Tuning a nanobody against an MBL fold metallo-hydrolase

The target is an MBL fold metallo-hydrolase from Jeotgalibaca porci, and the sequence used here may be just one domain of it. The site is a largely hydrophobic surface of beta strands and neighbouring loops.

The target sequence is: PFRISFLKTLHPVPCYALEIIEITTGKKLVFTADSGYLADFVSFSKDADVLLADTNFFQGQEGHKVHMTSYEVGNIAKEAKVQKLILTHLPPSGEWEKLLEEAKEAAGDVVVQLAEKDLQIII

The binder, a 117-residue nanobody, starts as: QVQLAESGGGLVQPGGSLRLSCSASGGTYIFFAYGWYRQAPGKQRELVASIFNFFPDYTNYADSVKGRFTISRDNVEKRVYLEMNNLKPEDTAVYYCNAATFYGEYWGQGTQVTVSS

Backbone model:
């Protein structure tokens, strides 16, 4: 069985982050959806096996009310002690290796990856 | 509302293979996760395999089935599968499909798998 929980994000339109737990094993996935930084993401993501986080900005643009930076998501992953951080909603400018290195520096020992192409959510 | 239906169960000899399928009907939904669970007589229901449908897919298997069973999904057909290879008598159980959507969690009615000579 699964438990599903939501957290309203920091975004100009109503948007919700998603927590999914497989109850038998406690395996946990968190998807931030579109959001600026919220301190609540640390507790929401606590001990997640995978955190997929909106990482649209490079370090230096912290506090944006729509999207997070590599530093912000890396820090969330580290403080929440997640197993793996996957960076999503990447900057359209490219330079994704730089983004990855910034997130890795902030995340400490957490494994960090860029999202693969072709993420699909079917409605 | 949403209804899940399992198929593909049956009687098979040890070492054989089966493919279970689970299909959803009764609406258009985002399915965030699927699980296959099983319950043998006199035992508690246990997880067999699970898949989180976020990119990339995240799968998990019970230790007893690792290397023999594979969970997969088909987003176009709105189906989840369990490929079961090298079946053993210990795999005999009713197998249940479970799915999680934005609107709630749903269970199938189960399909019997019997592994015996």
């Amino acid at each position: 069985p699964f438990r599903i929980s939501f957290l309203k994000t920091l975004h100009p339109v109503p948007c919700y982050a998603l927590e999914i737990i497989e109850i038998t094993t406690g395996k946990k996935l968190v998807f931030t959806a579109d959001s600026g930084y919220l301190a609540d993401f640390v507790s929401f993501s606590k001990d997640a096996d995978v955190l997929l986080a909106d990482t649209n900005f490079f370090q230096g643009q912290e506090g944006h009310k729509v999207h997070m930076t590599s530093y912000e998501v890396g820090n969330i992953a580290k403080e929440a002690k997640v197993q793996k951080l996957i960076l999503t909603h990447l900057p359209p400018s490219g330079e994704w290796e730089k983004l990855l290195e910034e997130a890795k520096e902030a995340a400490g020992d957490v494994v960090v990856q860029l999202a693969e192409k072709d993420l699909q959510i079917i409605i | 509302q949403v209804q899940l239906a399992e198929s593909g169960g049956g009687l098979v000899q040890p070492g054989g293979s089966l493919r279970l399928s689970c299909s959803a009907s009764g609406g258009t939904y985002i399915f965030f996760a699927y699980g296959w669970y099983r319950q043998a007589p006199g035992k508690q229901r246990e997880l067999v395999a699970s898949i989180f449908n976020f990119f990339p897919d995240y799968t998990n298997y019970a230790d007893s089935v690792k290397g023999r069973f594979t969970i997969s999904r088909d987003n176009v057909e709105k189906r989840v599968y369990l490929e079961m290879n090298n079946l053993k008598p210990e795999d005999t159980a009713v197998y249940y499909c479970n799915a999680a959507t934005f609107y709630g969690e749903y269970w199938g009615q189960g399909t019997q798998v019997t592994v015996s000579s």

Numbering runs sequentially along each chain and follows no antibody scheme. Every structure and binding effect described here is a computational prediction, not a measurement.

At the start, the binder's CDR2 lays Phe52 and Phe54 across a patch that includes target Ile20 and Leu29, while CDR1 and CDR3 gather around target Phe2. Each mutant is made from the parent sequence, meaning the best binder design so far.

The first mutant changes Phe52 to Tyr, Phe55 to Leu and Asn98 to Thr. Phe52 touches target Phe2, Ile20, Lys27 and Leu29, Phe55 meets target Ala115, Glu116 and Leu119, and Asn98 rests on target Phe2. Does it gain or lose affinity? It is predicted to lose heavily, and no reliable bound structure emerges. Any of the three mutations could be responsible.

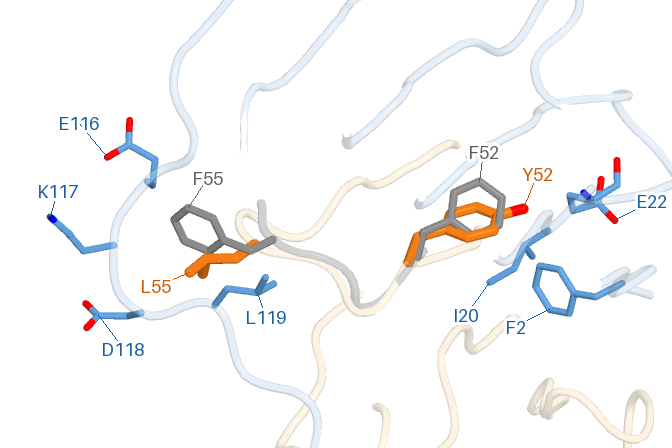
Phe55 to Leu and Phe52 to Tyr are overlaid on the parent's pose, with old side chains gray, new ones orange and target residues, including Phe2, Ile20 and Leu119, blue. Here and below, any dashes link polar atoms that lie close in one sampled model; the text counts only contacts that most of the models share.

In CDR1, Phe32 lies against target Leu18 and Ile20, and Gly35 grazes target Phe2. In your view, is Phe32 to Ala with Gly35 to Ser a gain or a loss? Seemingly a large loss, with the modelled placement uncertain. Alanine may leave a hydrophobic gap, or serine may need room that glycine does not.

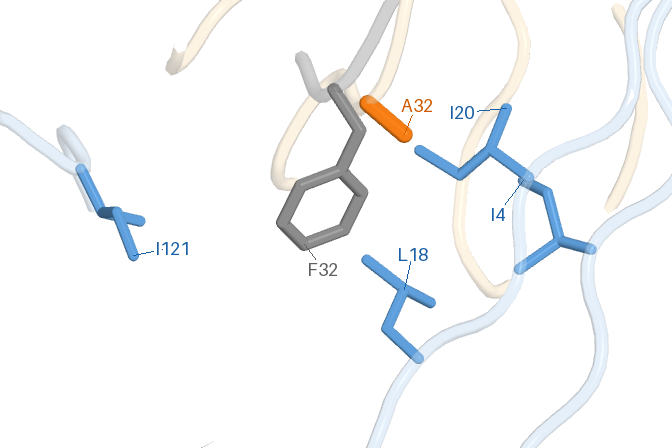
Phe32 to Ala is overlaid on the parent's pose beside target Ile4, Leu18 and Ile20.

Phe54 covers target Leu18, Ile20, Leu29 and Phe31, while Ala100 in CDR3 touches target Phe2 and Ile4. Would you keep Phe54 to Asn with Ala100 to Arg, or drop it? Drop it; predicted binding suffers badly. No dependable complex results, perhaps because both mutations bring polar groups to surfaces that cannot replace their hydrogen bonds to water.

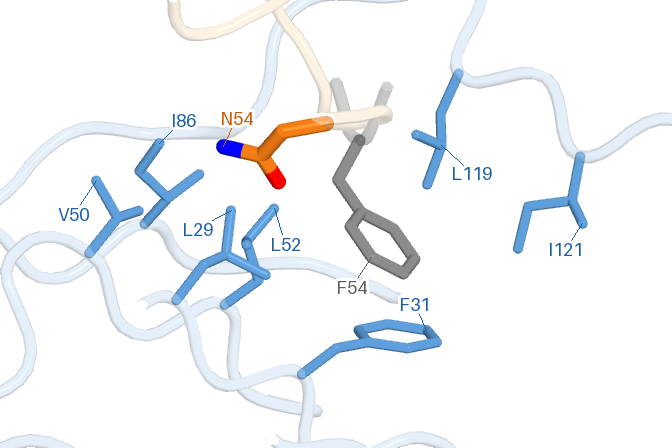
Phe54 to Asn is overlaid on the parent's pose near target Leu29, Phe31 and Leu52.

Now combine Gly35 to Met, Phe52 to Tyr and Phe102 to Leu. The first two positions adjoin target Phe2, and Phe102 in CDR3 leans on target Phe6. Is this positive, negative or null for affinity? Strongly negative, the prediction says, and the binder's position is unresolved. Methionine or tyrosine could crowd the interface, though neither is tested alone.

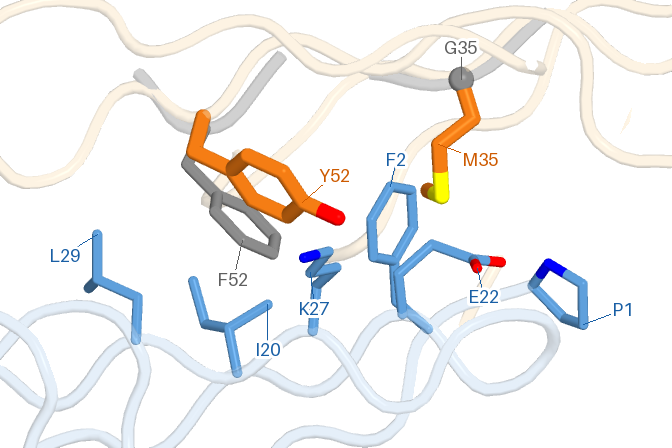
Phe52 to Tyr and Gly35 to Met are overlaid on the parent's pose near target Phe2, Ile20 and Glu22.

Thr28 in CDR1 has no lasting target contact, whereas Asn98 in CDR3 touches target Phe2. Would swapping the parent sequence for a mutant with Thr28 to Arg and Asn98 to Arg improve our hit? No, it is a major predicted setback, without a trustworthy pose. A long, charged side chain may fit poorly beside that target ring.

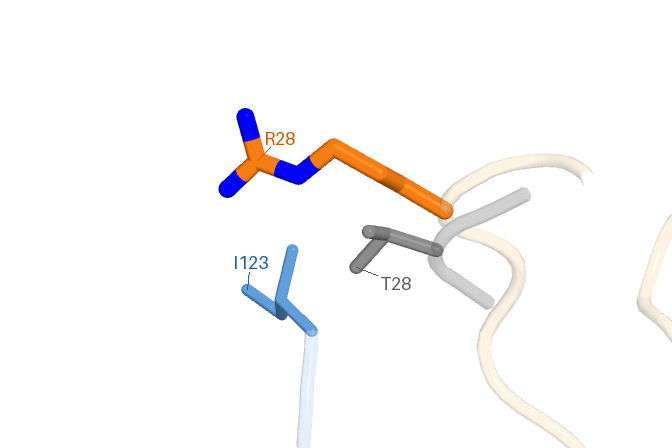
Thr28 to Arg is overlaid on the parent's pose near target Ile123.

Consider Phe52 to Tyr with Pro56 to Asn. Phe52 sits on the patch around target Ile20, and Pro56 touches target Ile86. Where does this mutant land relative to the parent sequence? Far below it in predicted binding, with no clear placement. Tyr52 recurs in poor mutants, suggesting its hydroxyl is unwelcome, but losing proline could also loosen CDR2.

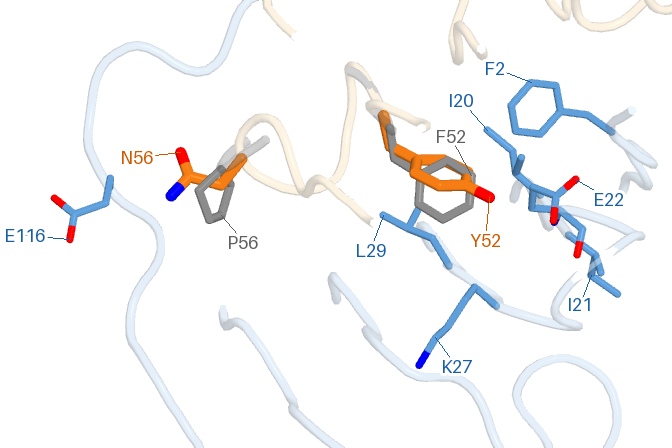
Phe52 to Tyr and Pro56 to Asn are overlaid on the parent's pose near target Ile20, Leu29 and Glu116.

In CDR1, Ala33 presses against target Phe2, which Tyr34 only brushes. Does Ala33 to Ile with Tyr34 to Met gain or lose affinity? It loses a great deal of predicted affinity, and its contacts cannot be read reliably. Isoleucine may be too bulky here, or Tyr34 may help support the nanobody's own fold.

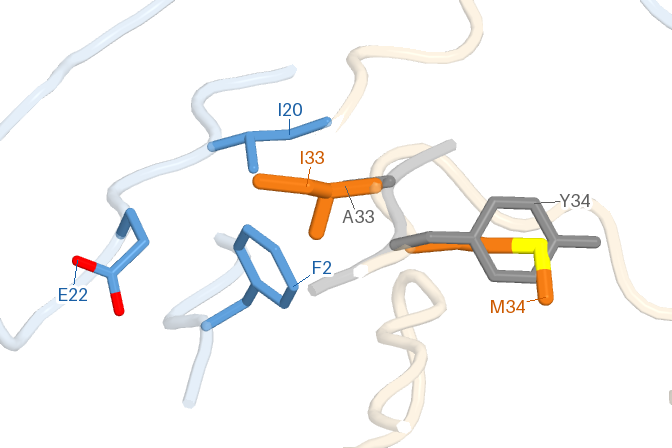
Ala33 to Ile and Tyr34 to Met are overlaid on the parent's pose beside target Phe2, Ile20 and Glu22.

Take Phe32 to Ser, Tyr34 to Pro and Phe54 to Tyr. Both phenylalanines touch target Leu18 and Ile20, while Tyr34 skims target Phe2. Would you call this a gain or a loss? Seemingly a severe loss, with no convincing modelled complex. Added polarity could be costly, as could proline's restriction of the backbone.

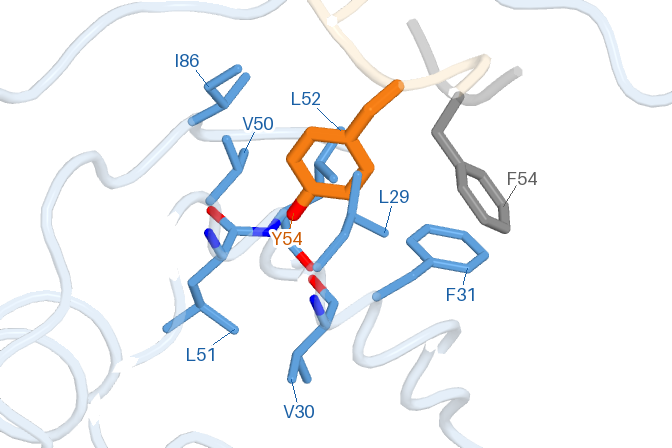
Phe54 to Tyr is overlaid on the parent's pose near target Leu29, Phe31 and Val50.

Another mutant carries Phe32 to Ala, Gly35 to Leu and Ala100 to Glu. Between them, the old residues reach target Phe2, Ile4, Leu18 and Ile20. Keep it or drop it? Drop it; computed binding falls sharply and the pose is uncertain. A lost ring, added bulk and a charge beside hydrophobic residues are all plausible causes.

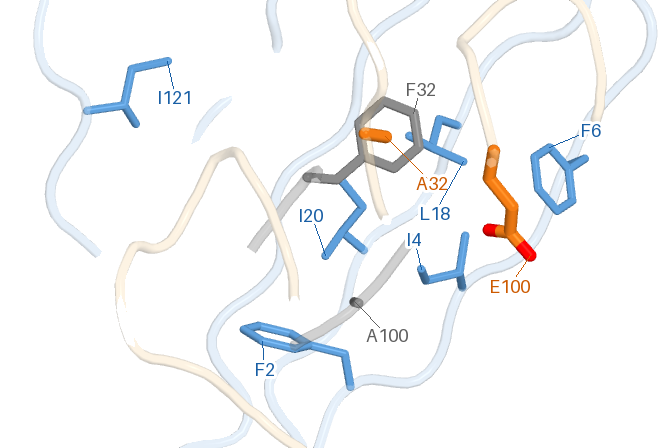
Phe32 to Ala and Ala100 to Glu appear with target Phe2, Ile4, Leu18 and Ile20.

Phe52 to Thr, on its own, replaces the ring touching target Phe2, Ile20, Lys27 and Leu29. Would you rate it positive, negative or null? Very negative, most likely, as the prediction no longer places the binder securely. Threonine is probably too short and polar to bridge these target side chains.

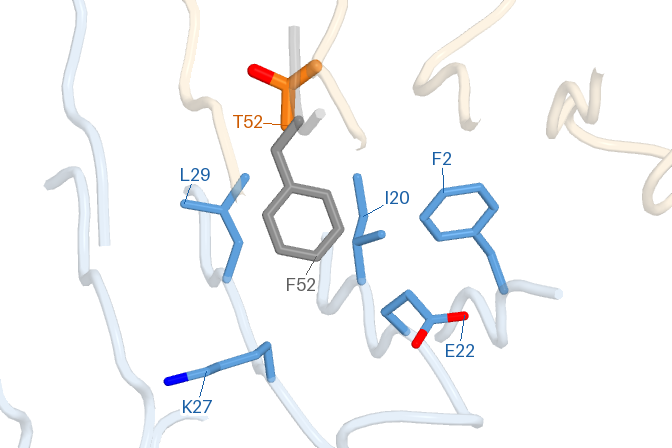
Phe52 to Thr appears with target Phe2, Ile20, Lys27 and Leu29.

Phe32 to Leu alters the CDR1 residue lying on target Leu18 and Ile20. Would this mutant improve on the parent sequence? Yes, it is a predicted improvement, and Leu32 is carried forward. The leucine touches target Ile4 and Leu18, while binder Ala100 loses its contact with target Ile4. Leucine may fit more easily than a rigid ring while keeping the hydrophobic bulk that alanine and serine lack.

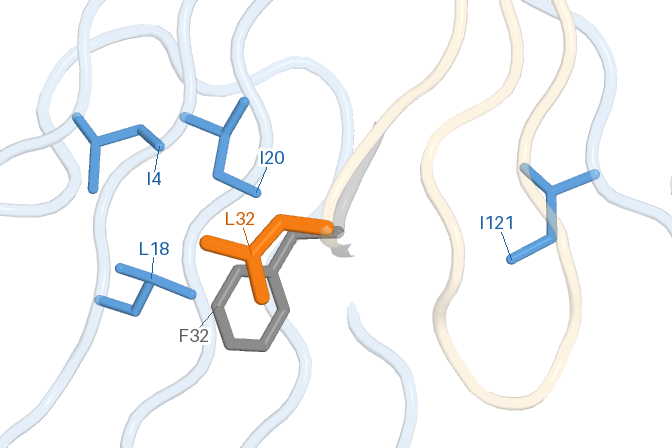
Phe32 to Leu appears with target Ile4, Leu18 and Ile20.

Ala33 holds its small side chain against target Phe2. Where does Ala33 to Tyr land relative to the new parent sequence? Far below it, by prediction, with no settled bound arrangement. Together with the earlier isoleucine mutant, this suggests there is little spare room at position 33.

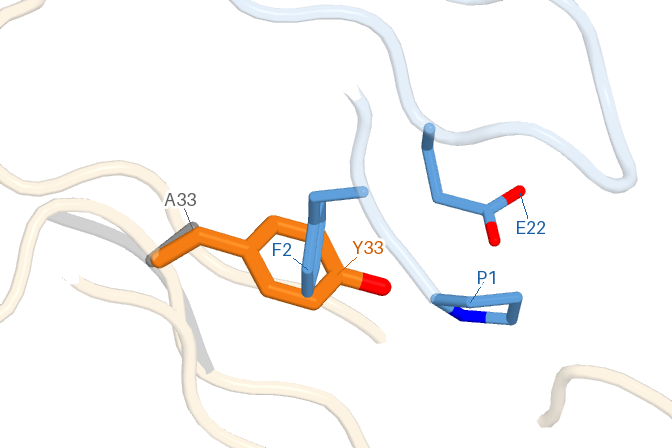
Ala33 to Tyr is overlaid on the parent's pose beside target Pro1, Phe2 and Glu22.

Phe54 spans target Leu18, Ile20, Leu29 and Phe31. Does Phe54 to Met gain or lose affinity? Neither; predicted affinity is about the same, and the parent sequence keeps Phe54. Methionine touches target Leu29 and Leu52, and binder Phe55 picks up target Asp118. A flexible hydrophobic chain can apparently stand in for the ring.

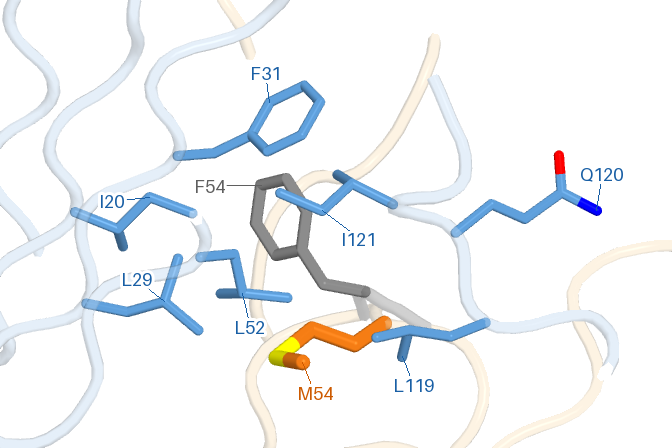
Phe54 to Met appears with target Ile20, Leu29, Phe31 and Leu52.

In CDR2, Ser50 only just reaches target Phe2 and Glu22, and Thr59 makes no consistent target contact. Is Ser50 to Ala with Thr59 to Ala a gain or a loss, in your view? Seemingly a large gain in predicted binding, and both mutations join the parent sequence.

Ala50 now sits against target Phe2. Ala59 touches target Gln120, and its backbone hydrogen-bonds to the backbones of target Ile121 and Ile123. Binder Tyr61 gains a hydrogen bond to target Gln120, Phe52 reaches target Ile123, and Tyr58 trades target Asp49 for target Leu52, although Phe54 leaves target Leu18. The smaller side chains may let CDR2 settle alongside the target's terminal strand, pairing as in a beta sheet. Neither mutation can be credited separately.

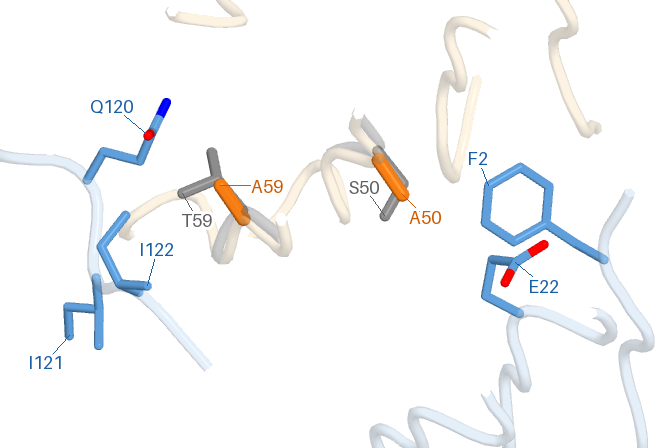
Thr59 to Ala and Ser50 to Ala appear with target Phe2, Glu22, Gln120 and Ile121.

Binder Tyr58 now lies among target Leu29, Val50, Leu52, Ile121 and Ile123, while Ala33 touches target Phe2 and Tyr34 grazes it. Would you keep Ala33 to Gly, Tyr34 to Gln and Tyr58 to His? Drop them; expected binding suffers greatly, and no firm pose remains. Histidine may be too polar for that pocket, and the other mutations may unsettle CDR1.

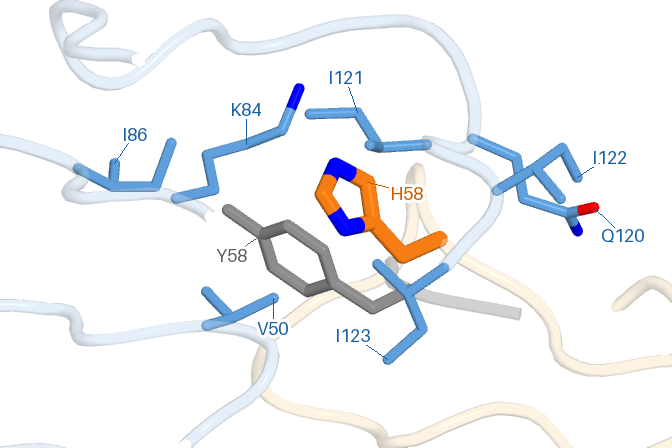
Tyr58 to His is overlaid on the parent's pose near target Val50, Ile121 and Ile123.

Try Asp57 to Thr, Tyr58 to Ile and Ala100 to Leu. Asp57 shares a backbone hydrogen bond with target Ile121, Tyr58 occupies the pocket just described, and Ala100 touches target Phe2. Positive, negative or null? Positive for predicted affinity, most likely, and all three pass into the parent sequence.

Thr57 keeps the backbone bond, Ile58 keeps the same neighbours, and Leu100 reaches target Ile20 as well as target Phe2. Binder Phe54, Phe55 and Pro56 regain target Leu18, Ala115 and Ile86, respectively. Meanwhile, Phe52 lets go of target Lys27 and Ile123, and Pro56 of target Ile121. Aliphatic side chains at 58 and 100 plausibly fit these greasy surfaces better, but the three effects cannot be separated.

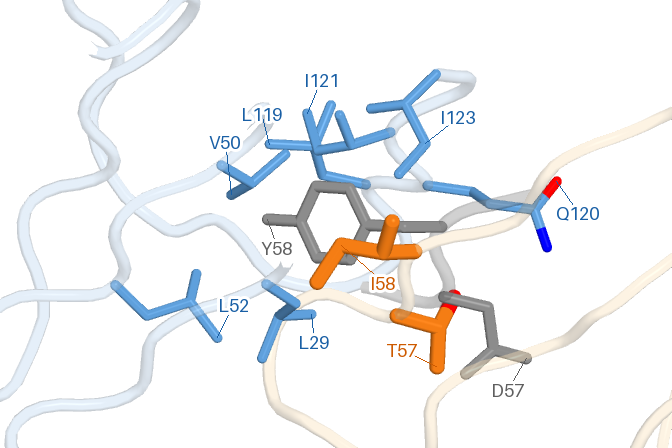
Tyr58 to Ile and Asp57 to Thr appear with target Leu29, Val50, Leu52 and Ile121.

Next come Ile58 to Leu, Phe102 to Ser and Glu105 to Tyr. Ile58 fills the pocket by target Val50, Phe102 touches target Phe6 and Leu18, and Glu105 meets target Pro1 and hydrogen-bonds to the backbone of target Phe2. Would this swap improve our hit? No, it is a big predicted setback, with the placement in doubt. Losing two CDR3 anchors could explain it, though leucine's different shape may matter too.

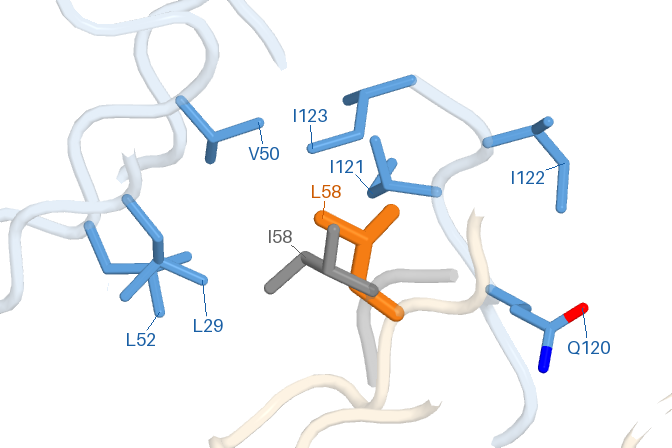
Ile58 to Leu is overlaid on the parent's pose near target Leu29, Val50 and Ile123.

Tyr34 and Gly35 hardly reach target Phe2, while Phe102 rests on target Phe6 and Leu18. Where does a mutant with Tyr34 to Met, Gly35 to Leu and Phe102 to Tyr land? Far below the parent sequence in computed binding. Met34 has no stable target contact, and Tyr102 retains only target Phe6. Leu35 does press on target Phe2, but binder Ala33 and Ala50 lose that ring, and Phe52 loses target Ile20. Leucine may act as a wedge, making one contact at its neighbours' expense.

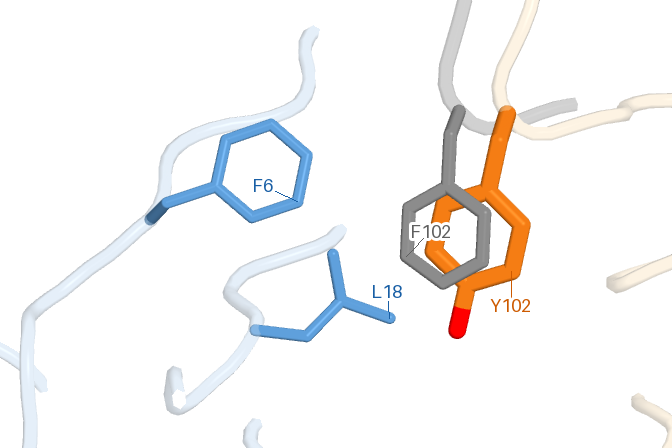
Phe102 to Tyr appears with target Phe6 and Leu18.

Ala33 and Leu100 both touch target Phe2, Leu100 also meets target Ile20, and Ala59 pairs with the backbone of target Ile121 and Ile123. Does combining Ala33 to Val, Ala59 to Thr and Leu100 to Phe gain or lose affinity? It is predicted to lose a lot, leaving no reliable complex to inspect. Every mutation adds bulk, so crowding is a reasonable guess.

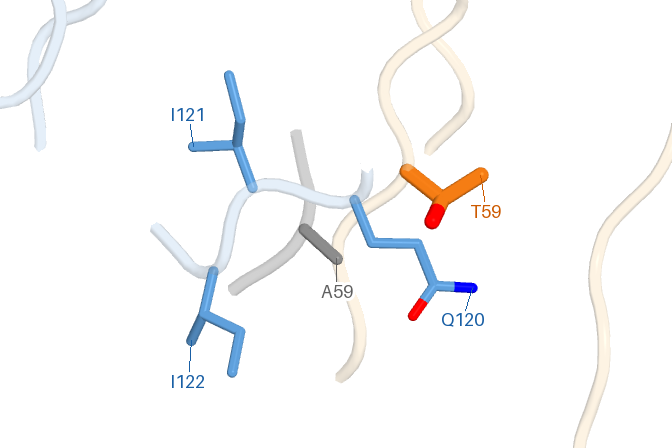
Ala59 to Thr appears with target Gln120, Ile121 and Ile122.

The best design overall carries Phe32 to Leu, Ser50 to Ala, Asp57 to Thr, Tyr58 to Ile, Thr59 to Ala and Ala100 to Leu. It is predicted to bind far better than the starting nanobody, and its interface is modelled with confidence.

Its sequence is: QVQLAESGGGLVQPGGSLRLSCSASGGTYIFLAYGWYRQAPGKQRELVAAIFNFFPTIANYADSVKGRFTISRDNVEKRVYLEMNNLKPEDTAVYYCNALTFYGEYWGQGTQVTVSS

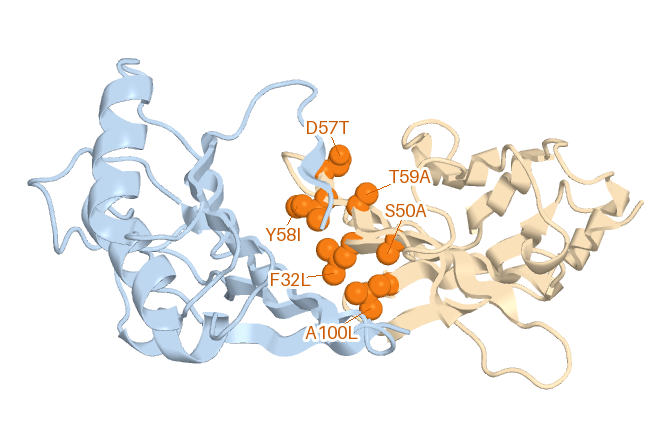
The whole final complex shows the target in pale blue and the binder in pale orange, with side chains that differ from the start as orange spheres.

What, then, does this target want from a binder? The predictions favor a hydrophobic CDR2 that also pairs with the target's backbone. Binder Phe52 bridges target Phe2, Ile20 and Leu29, position 54 takes phenylalanine or methionine, and Ile58 fills the pocket around target Val50 and Leu52. Thr57 and Ala59 supply backbone hydrogen bonds at the target's terminal strand, and the largest predicted gain comes with alanine at both 50 and 59.

Around target Phe2, the predictions favor small residues at binder positions 33, 35 and 50, with leucines at 32 and 100 covering the adjacent hydrophobic surface. The best design also retains Asn98, Phe102 and Glu105 in CDR3, and Phe55 and Pro56 against the loop around target Ala115, though none is varied alone. Framework Tyr37, never mutated, hydrogen-bonds to target Glu22.

The clearest things to avoid are a large side chain at 33 and a small polar one at 52. With less certainty, because the mutations come in groups, the predictions also disfavor tyrosine at 52, replacing Tyr34 or Gly35, charge at 98 or 100, and more polar side chains at 32, 54, 58 and 102.